Client: What surface does the binder cover on this target, a predicted Fe-Mo cluster-binding protein of the NifX family from Bacillota?

Target: MKVAIASDGIMVSGHFGFCEGFTMYETENNQIANKSLVANPGHKPGFLPVFLKEQKADVIIAGGMGETAQNLFNEQGIEVVVGAQGLLDDVIKQYMSGALKSTGSVCTEHTHEDHCND

Starting binder: SRLRKRIAARRLRYMVREMLEAVKKGEKVDEELVDRFLDLAEDNFGDDPIIKDIAESLKKIIGLYNRGEKRDNAIEFLEETAEYLEEYEKNQ

Structure prediction before any mutation:
């Protein structure tokens, strides 16, 4: 299984489309078999779900992602986990153990909600 | 209709170009212009997942830019969006 985490350095990014890159974890037998960094190719309209499918991602983990983007990933057969925070290596372990829960964060930038930039 | 969507796509593209000009000048993007973009996109493209993704992403990146972040990402996104809308307008 291959898990992509939207990344800024060693931390989960709050903005999946405008992150520095995607850290790719390959997992086998509930262990990390490989870890690599893929640079963000740029946030072209509708492109990132197709790009990550081409990278063979099964899962995308991010701090935030809009509802339409989540649907586009799901249409590519990619599971979405939003609301993740902290160190990449901690987050992947939380995911593999089943401890990581998607918060379902959907930012509407027309509201006065703080933190909609996640 | 196809004519209505072509006219709407052209209007969206001009709004994106206006945002891009503000960003290139180092100026904040008018939030009212962003709101007008989002309204027009919803009114004419509510069934188009790519244009809806554009709208969500635009709101995010302009918010980041207006807070002093991600200027290069904003420029790139606005340029790619204008190009996409131009191709949409041409039916290609």
């Amino acid at each position: 299984m291959k898990v992509a985490i939207a990344s800024d350095g060693i931390m989960v990014s709050g903005h999946f489309g405008f992150c520095e890159g995607f850290t790719m974890y390959e997992t086998e037998n509930n262990q990390i078999a490989n870890k690599s960094l893929v640079a963000n190719p740029g946030h072209k309209p509708g492109f990132l779900p197709v790009f990550l499918k081409e990278q063979k991602a099964d899962v995308i983990i991010a701090g935030g992602m809009g509802e339409t983007a989540q649907n586009l990933f799901n249409e590519q057969g990619i599971e979405v986990v939003v609301g993740a925070q902290g160190l990449l290596d901690d987050v992947i372990k939380q995911y593999m153990s089943g401890a990581l829960k998607s918060t379902g964060s959907v930012c509407t930038e027309h509201t006065h909600e703080d933190h909609c930039n996640d | 209709s196809r004519l209505r969507k072509r006219i709407a796509a052209r209007r969206l593209r001009y709004m994106v170009r206006e945002m891009l000009e503000a960003v290139k000048k180092g100026e904040k993007v008018d939030e009212e212009l962003v709101d007008r973009f989002l309204d027009l996109a919803e009114d004419n493209f509510g069934d188009d997942p790519i244009i809806k993704d554009i709208a969500e992403s635009l709101k995010k990146i302009i918010g980041l830019y207006n807070r002093g972040e991600k200027r290069d990402n904003a420029i790139e996104f606005l340029e790619e969006t204008a190009e996409y809308l131009e191709e949409y307008e041409k039916n290609q």

Consultant: Its third and fourth helices cover two target loops, H15 to F18 and H43 to G46, and the start of a target helix, G66 to L72. All structures and effects here are computed from models of the interface, not measured.

Client: My first step is K60→T + N73→T in the binder. K60 rests on target F18, and N73 grazes it. What happens to binding?

Consultant: Predicted binding increases, making this the current lead. T60 keeps the F18 contact, while T73 meets target F18 and H43. Binder E76 and E80 also reach H43, though S57 loses its hydrogen bond there. Threonine's methyl group may suit these rings.

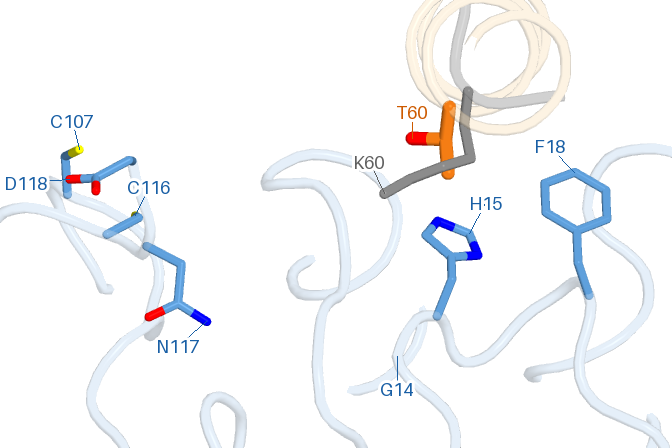
K60→T near target H15 and F18, with the old side chain gray, the new one orange and the target blue. In every panel, a dashed line is a polar contact in that particular model; a bond that most other predictions lack is treated as absent in the text.

Client: S57 touches target F18, and E80 touches target H43 and K44. If S57→M + E80→K were the only difference, would binding remain the same?

Consultant: No, it is predicted to decrease, and the model cannot place the binder reliably. Lysine may repel target K44, but either edit could be responsible.

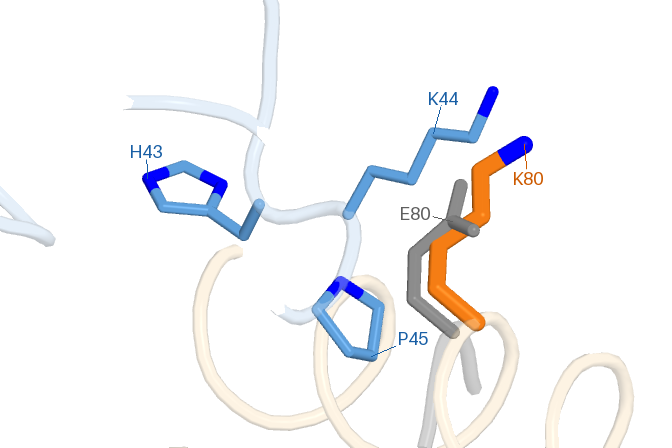
E80→K beside target H43, K44 and P45.

Client: Would D53→L + S57→M bind less well than the current lead? D53 lies against target L72, and S57 against target F18.

Consultant: No, it should bind far better, and it becomes the current lead. L53 covers target A69 and L72, and M57 spans target F16, G17 and F18. Binder E56 gains a hydrogen bond to the A69 backbone. Both new side chains probably bury nonpolar surface, which also makes E80→K the likelier culprit earlier.

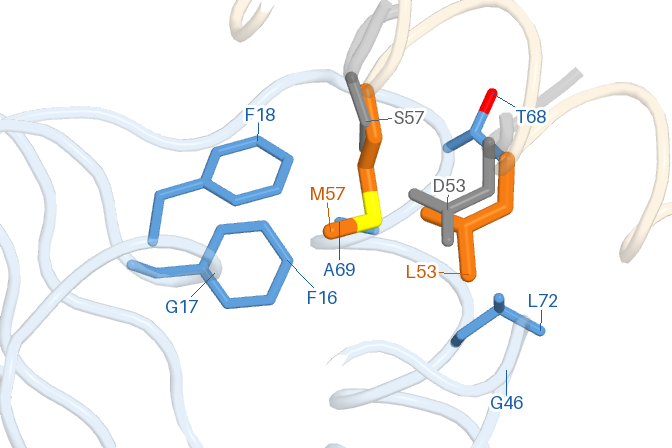
D53→L + S57→M among target F16, G17, F18, A69 and L72.

Client: L53 now covers target A69 and L72, while E76 skims target H43. Is binding impaired by L53→S + E76→L?

Consultant: Yes, severely in the prediction, with no dependable placement. Serine presumably leaves the nonpolar patch uncovered, though L76 may contribute.

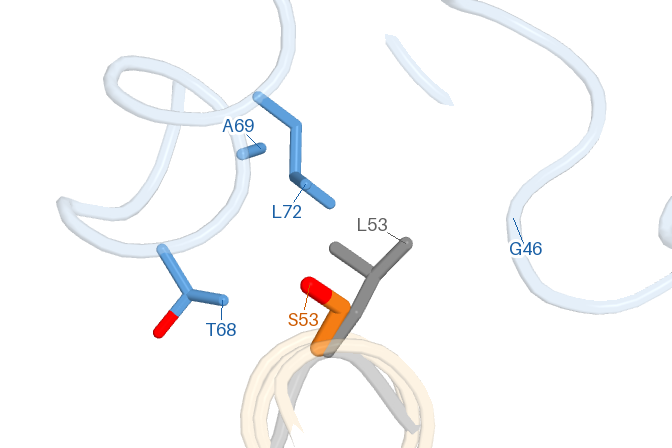
L53→S overlaid on the earlier pose, near target A69 and L72.

Client: I'm planning E56→D + T73→E. E56 touches target G66 and hydrogen-bonds to the T68 side chain and the backbone of E67, T68 and A69. T73 meets target F18 and H43. What happens?

Consultant: Computed binding falls sharply. D56 keeps only a hydrogen bond to T68, and E73 keeps H43 but loses F18. Backbone NH groups at the start of a helix welcome a carboxylate, and aspartate seems too short to reach them.

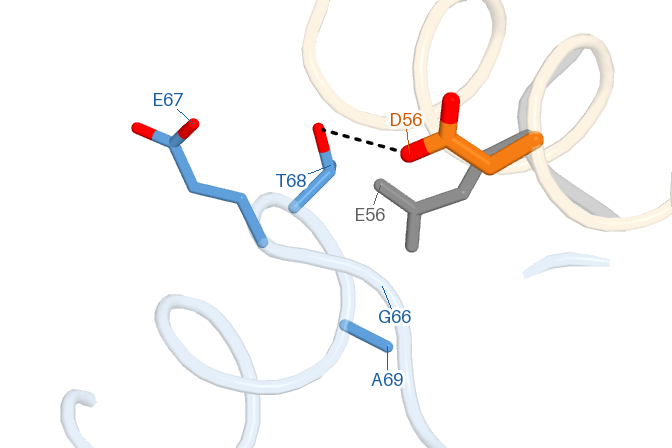
E56→D beside target G66 to A69.

Client: With K52→Q + F77→V, would binding stay the same? K52 brushes target T68, and F77 sits against target F18 and H43.

Consultant: No, a large decrease is predicted. Both new residues keep the same partners, so the contacts don't explain it. Valine may fill the space by those rings less fully than phenylalanine.

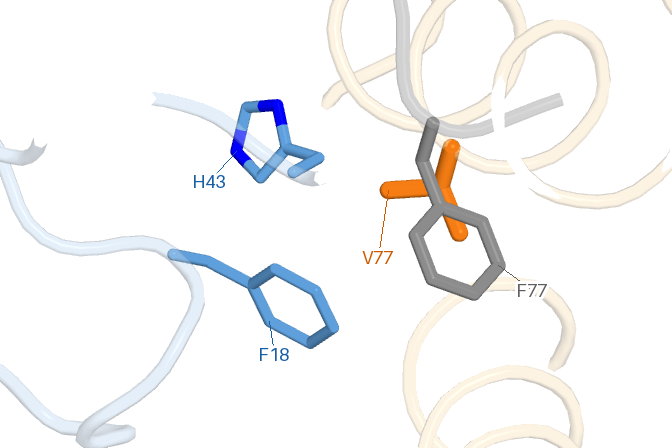
F77→V near target F18 and H43.

Client: Would L64→S + F77→L bind less well? L64 leans on target H15, and F77 on target F18 and H43.

Consultant: Yes, much less well in the model, which finds no convincing arrangement. Serine offers H15 little nonpolar surface, and leucine lacks a flat aromatic face. Either loss could matter.

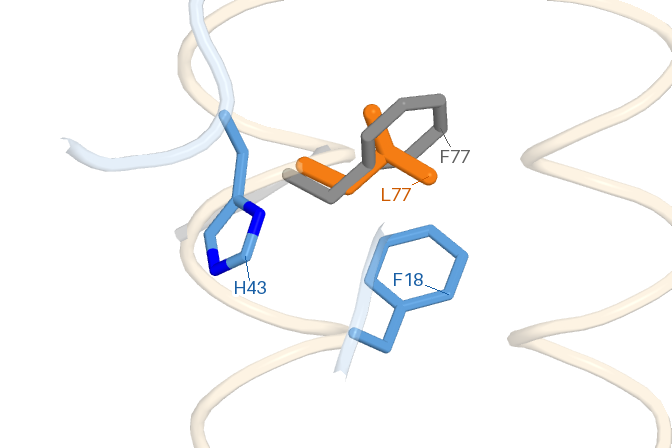
F77→L overlaid on the earlier pose, near target F18 and H43.

Client: Is binding impaired by E56→S + T60→S? E56 grips the start of the target helix, and T60 touches target F18.

Consultant: Yes, a heavy loss is expected, and the binder's position becomes uncertain. S56 probably cannot reach the backbone, while S60 gives up a methyl group near F18.

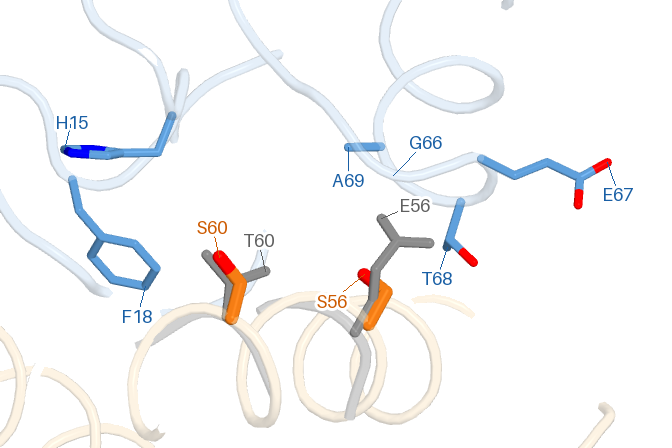
E56→S + T60→S overlaid on the earlier pose, near target F18 and G66 to A69.

Client: Next is E56→N + E80→R. E56 bonds to target E67 through A69, and E80 touches target H43. How does binding respond?

Consultant: It drops steeply in the prediction, leaving no trustworthy pose. Asparagine lacks glutamate's length and charge, and arginine brings positive charge near target K44. Both are plausible causes.

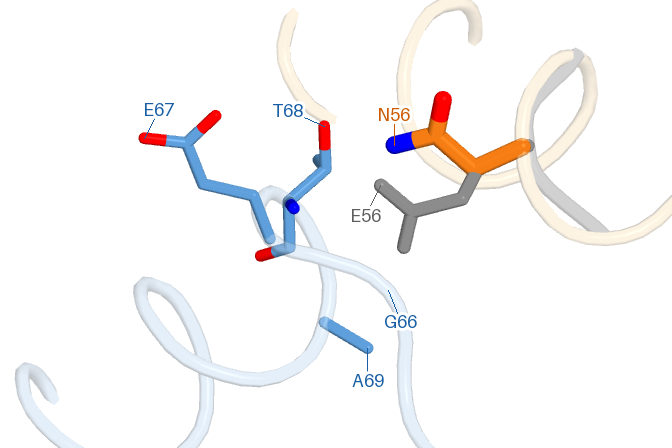
E56→N overlaid on the earlier pose, near target G66 to A69.

Client: I54 rests on target P45, and F77 on target F18 and H43. Would I54→D + F77→V leave binding unchanged?

Consultant: No, modelled binding decreases greatly, and the binder shifts. V77 keeps its partners, and D54 hydrogen-bonds to the target G46 backbone. However, binder I50 leaves P45, and E56 loses target G66 and E67. The proline ring probably prefers nonpolar neighbours, although F77→V clouds the attribution.

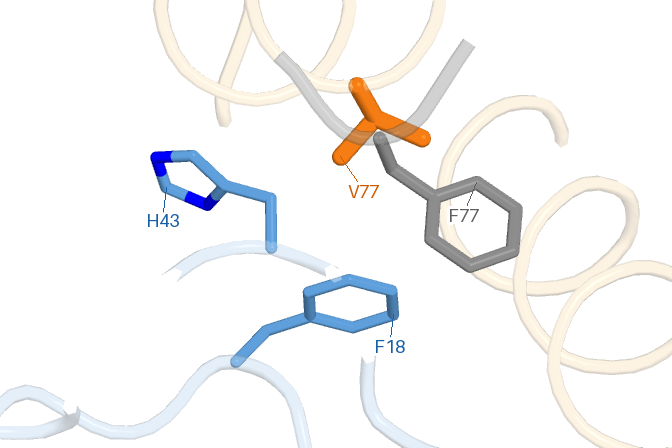
F77→V beside target F18 and H43.

Client: Would L64→V + K70→E be a weaker binder? L64 contacts target H15, and K70, in a binder loop, hydrogen-bonds to the target F18 backbone.

Consultant: Yes, far weaker by prediction, with the docking unresolved. Glutamate cannot donate lysine's hydrogen bond, and valine may fall short of H15.

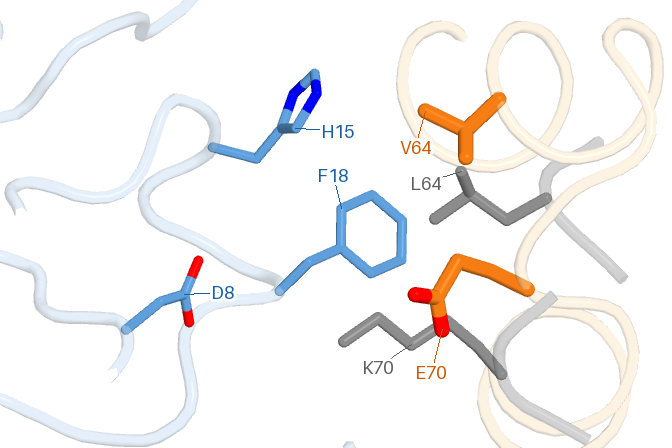
L64→V + K70→E near target D8, H15 and F18.

Client: I61 lies against target F18, and E80 against target H43. Does I61→W + E80→Y impair binding?

Consultant: Yes, the computed loss is large, and no pose is credible. Tryptophan may crowd F18, while tyrosine removes a negative charge near target K44.

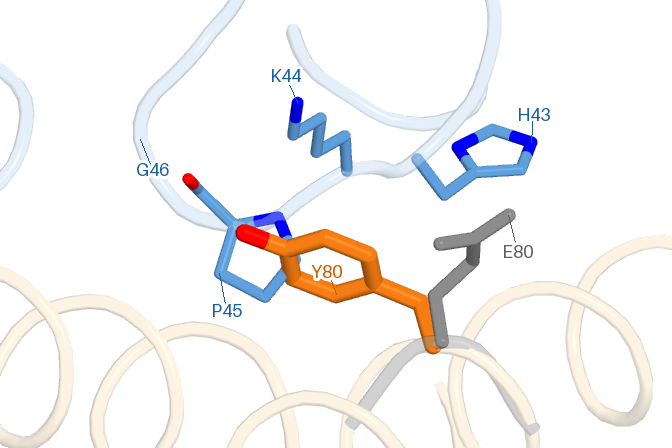
E80→Y overlaid on the earlier pose, near target H43 to G46.

Client: Suppose I introduce M57→F + T60→E. M57 spans target F16 to F18, and T60 touches F18. What happens?

Consultant: Predicted binding declines sharply. F57 keeps the same partners, and E60 retains F18 while adding a hydrogen bond to target H15, so the contacts give no explanation. A rigid ring may follow the loop less well than flexible methionine.

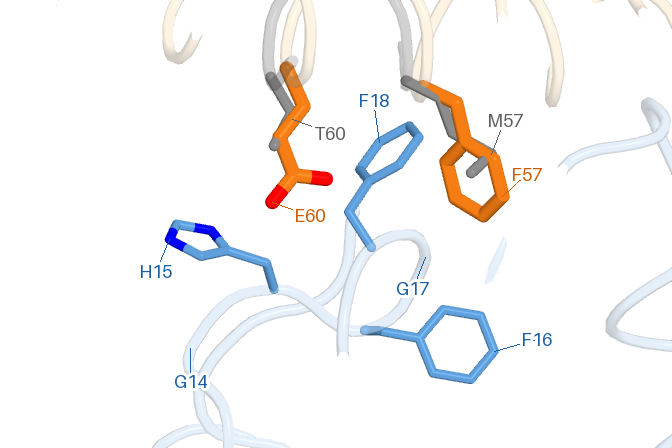
M57→F + T60→E along target H15 to F18.

Client: Would binding hold steady with I61→L + K70→Q? I61 meets target F18, and K70 bonds to its backbone.

Consultant: No, it is expected to fall a long way, and the model settles on no clear placement. These edits look mild, but lysine's reach and charge, or isoleucine's branching, may be important.

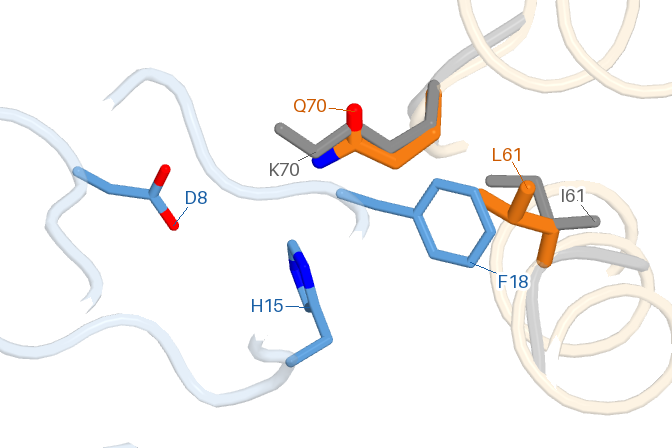
I61→L + K70→Q overlaid on the earlier pose, near target D8, H15 and F18.

Client: K52 only grazes target T68, while E56 bonds to it and the surrounding backbone. Would K52→E + E56→D bind less well?

Consultant: Yes, far less well, the model suggests. E52 gains a hydrogen bond to T68, but D56 hardly reaches that residue, and binder M57 loses target F16. The new bond apparently cannot replace the backbone bonds.

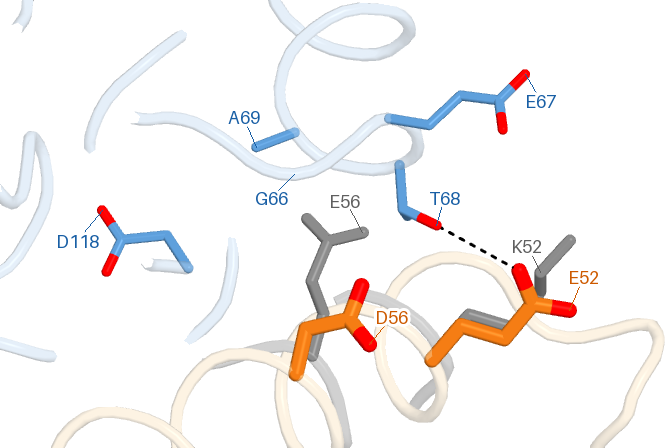
K52→E + E56→D near target G66 to A69.

Client: Is binding harmed by E56→D + M57→D? E56 holds target G66 to A69, and M57 covers target F16 to F18.

Consultant: Yes, it is predicted to weaken. D56 just brushes T68, and D57 keeps only F18. Both side chains look too short, though the contacts don't say why this loss is smaller than with the other E56→D pairs.

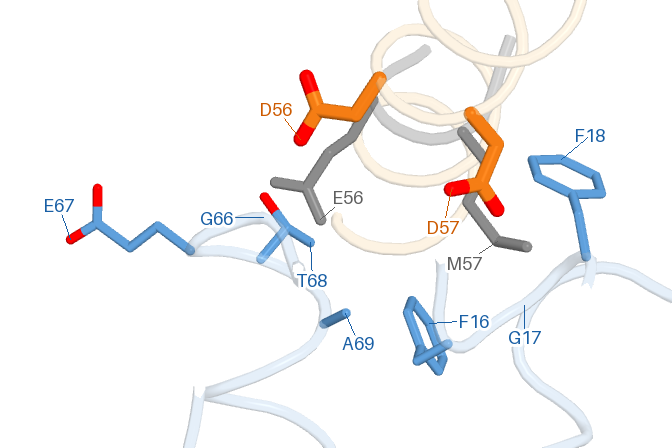
E56→D + M57→D near target F16 to F18 and G66 to A69.

Client: Consider Y14→D + D72→F, in the binder's first and fourth helices. Neither old residue touches the target consistently. What happens to binding?

Consultant: It increases in the prediction, so this becomes the current lead. Neither new residue makes lasting target contact, leaving the gain unexplained. An effect through the binder's own fold is conceivable.

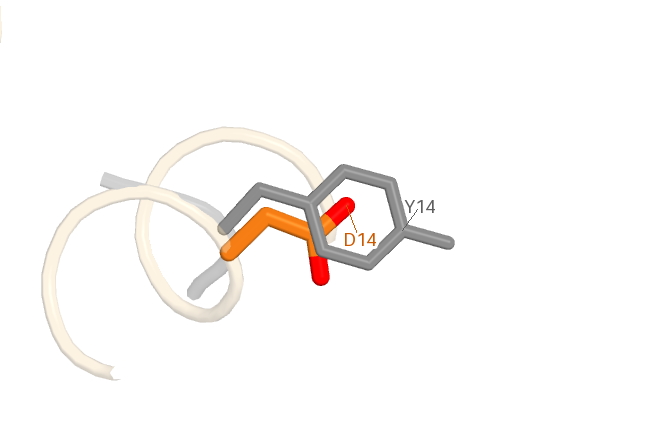
Y14→D, with no target residue close enough to draw.

Client: P49 skims target T68 and L72, and M57 now touches target F16 and F18. With P49→W + M57→I, would binding be the same?

Consultant: No, the model predicts a major decrease and cannot position the binder with confidence. Tryptophan may crowd the target helix, or isoleucine may lack methionine's reach.

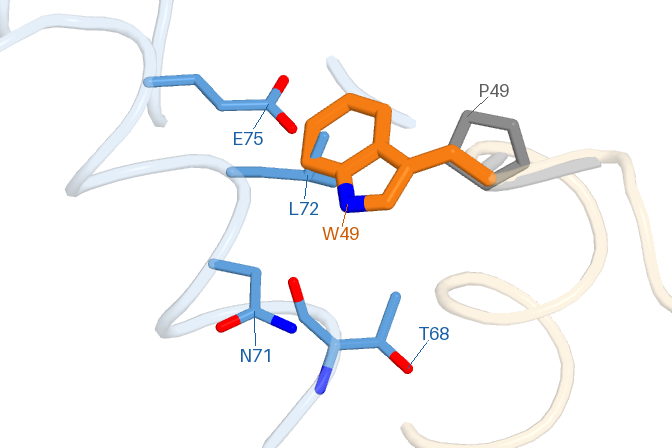
P49→W overlaid on the earlier pose, near target T68 and L72.

Client: Would M57→D + E80→Y bind less well? M57 contacts target F16 and F18, and E80 contacts target H43 and K44.

Consultant: Yes, predicted binding is much poorer. Y80 keeps both partners, but D57 loses F16, and binder E56 loses its bond to the target E67 backbone. Reduced nonpolar cover and the missing charge near K44 may both contribute.

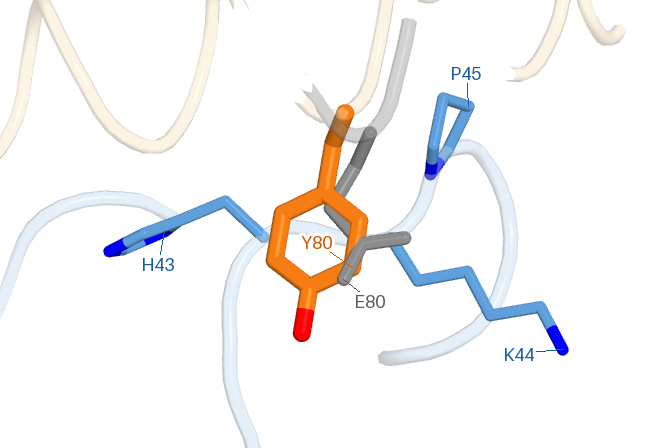
E80→Y beside target H43, K44 and P45.

Client: Which design comes out best overall?

Consultant: The one carrying K60→T + N73→T, D53→L + S57→M and Y14→D + D72→F. It is predicted to bind far better than the start, with a confidently modelled interface.

Final binder: SRLRKRIAARRLRDMVREMLEAVKKGEKVDEELVDRFLDLAEDNFGDDPIIKLIAEMLKTIIGLYNRGEKRFTAIEFLEETAEYLEEYEKNQ

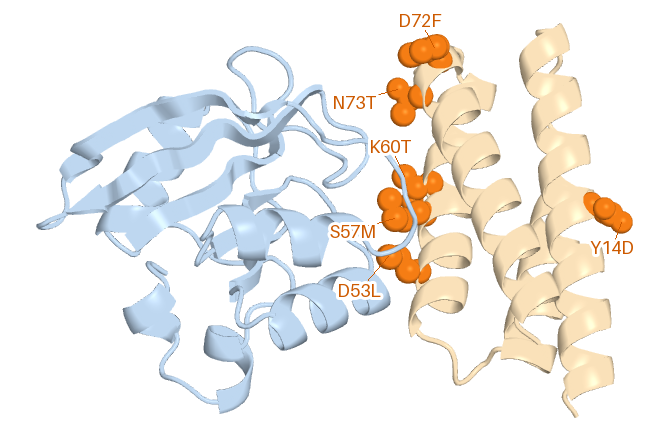
The final complex, target pale blue and binder pale orange, with side chains that differ from the start as orange spheres.

Client: So what does this target want from a binder?

Consultant: Edits came in pairs, so individual preferences are inferences. The predictions favor a long carboxylate, binder E56, at the start of the target helix, with nonpolar L53 covering target A69 and L72.

Around target F18, they favor a close fit from the binder's flexible M57, small T60 and T73, branched I61 and aromatic F77, plus K70 bonding to the backbone. Binder L64 covers target H15, binder I50, I54 and Y84 surround target P45, and acidic E80 lies by target H43 and K44.

They argue against shorter side chains at binder positions 56 and 77, small polar ones at 53, 54 and 57, tryptophan at 49 or 61, and replacing K70 or E80. An added hydrogen bond does not appear to make up for a poorer fit.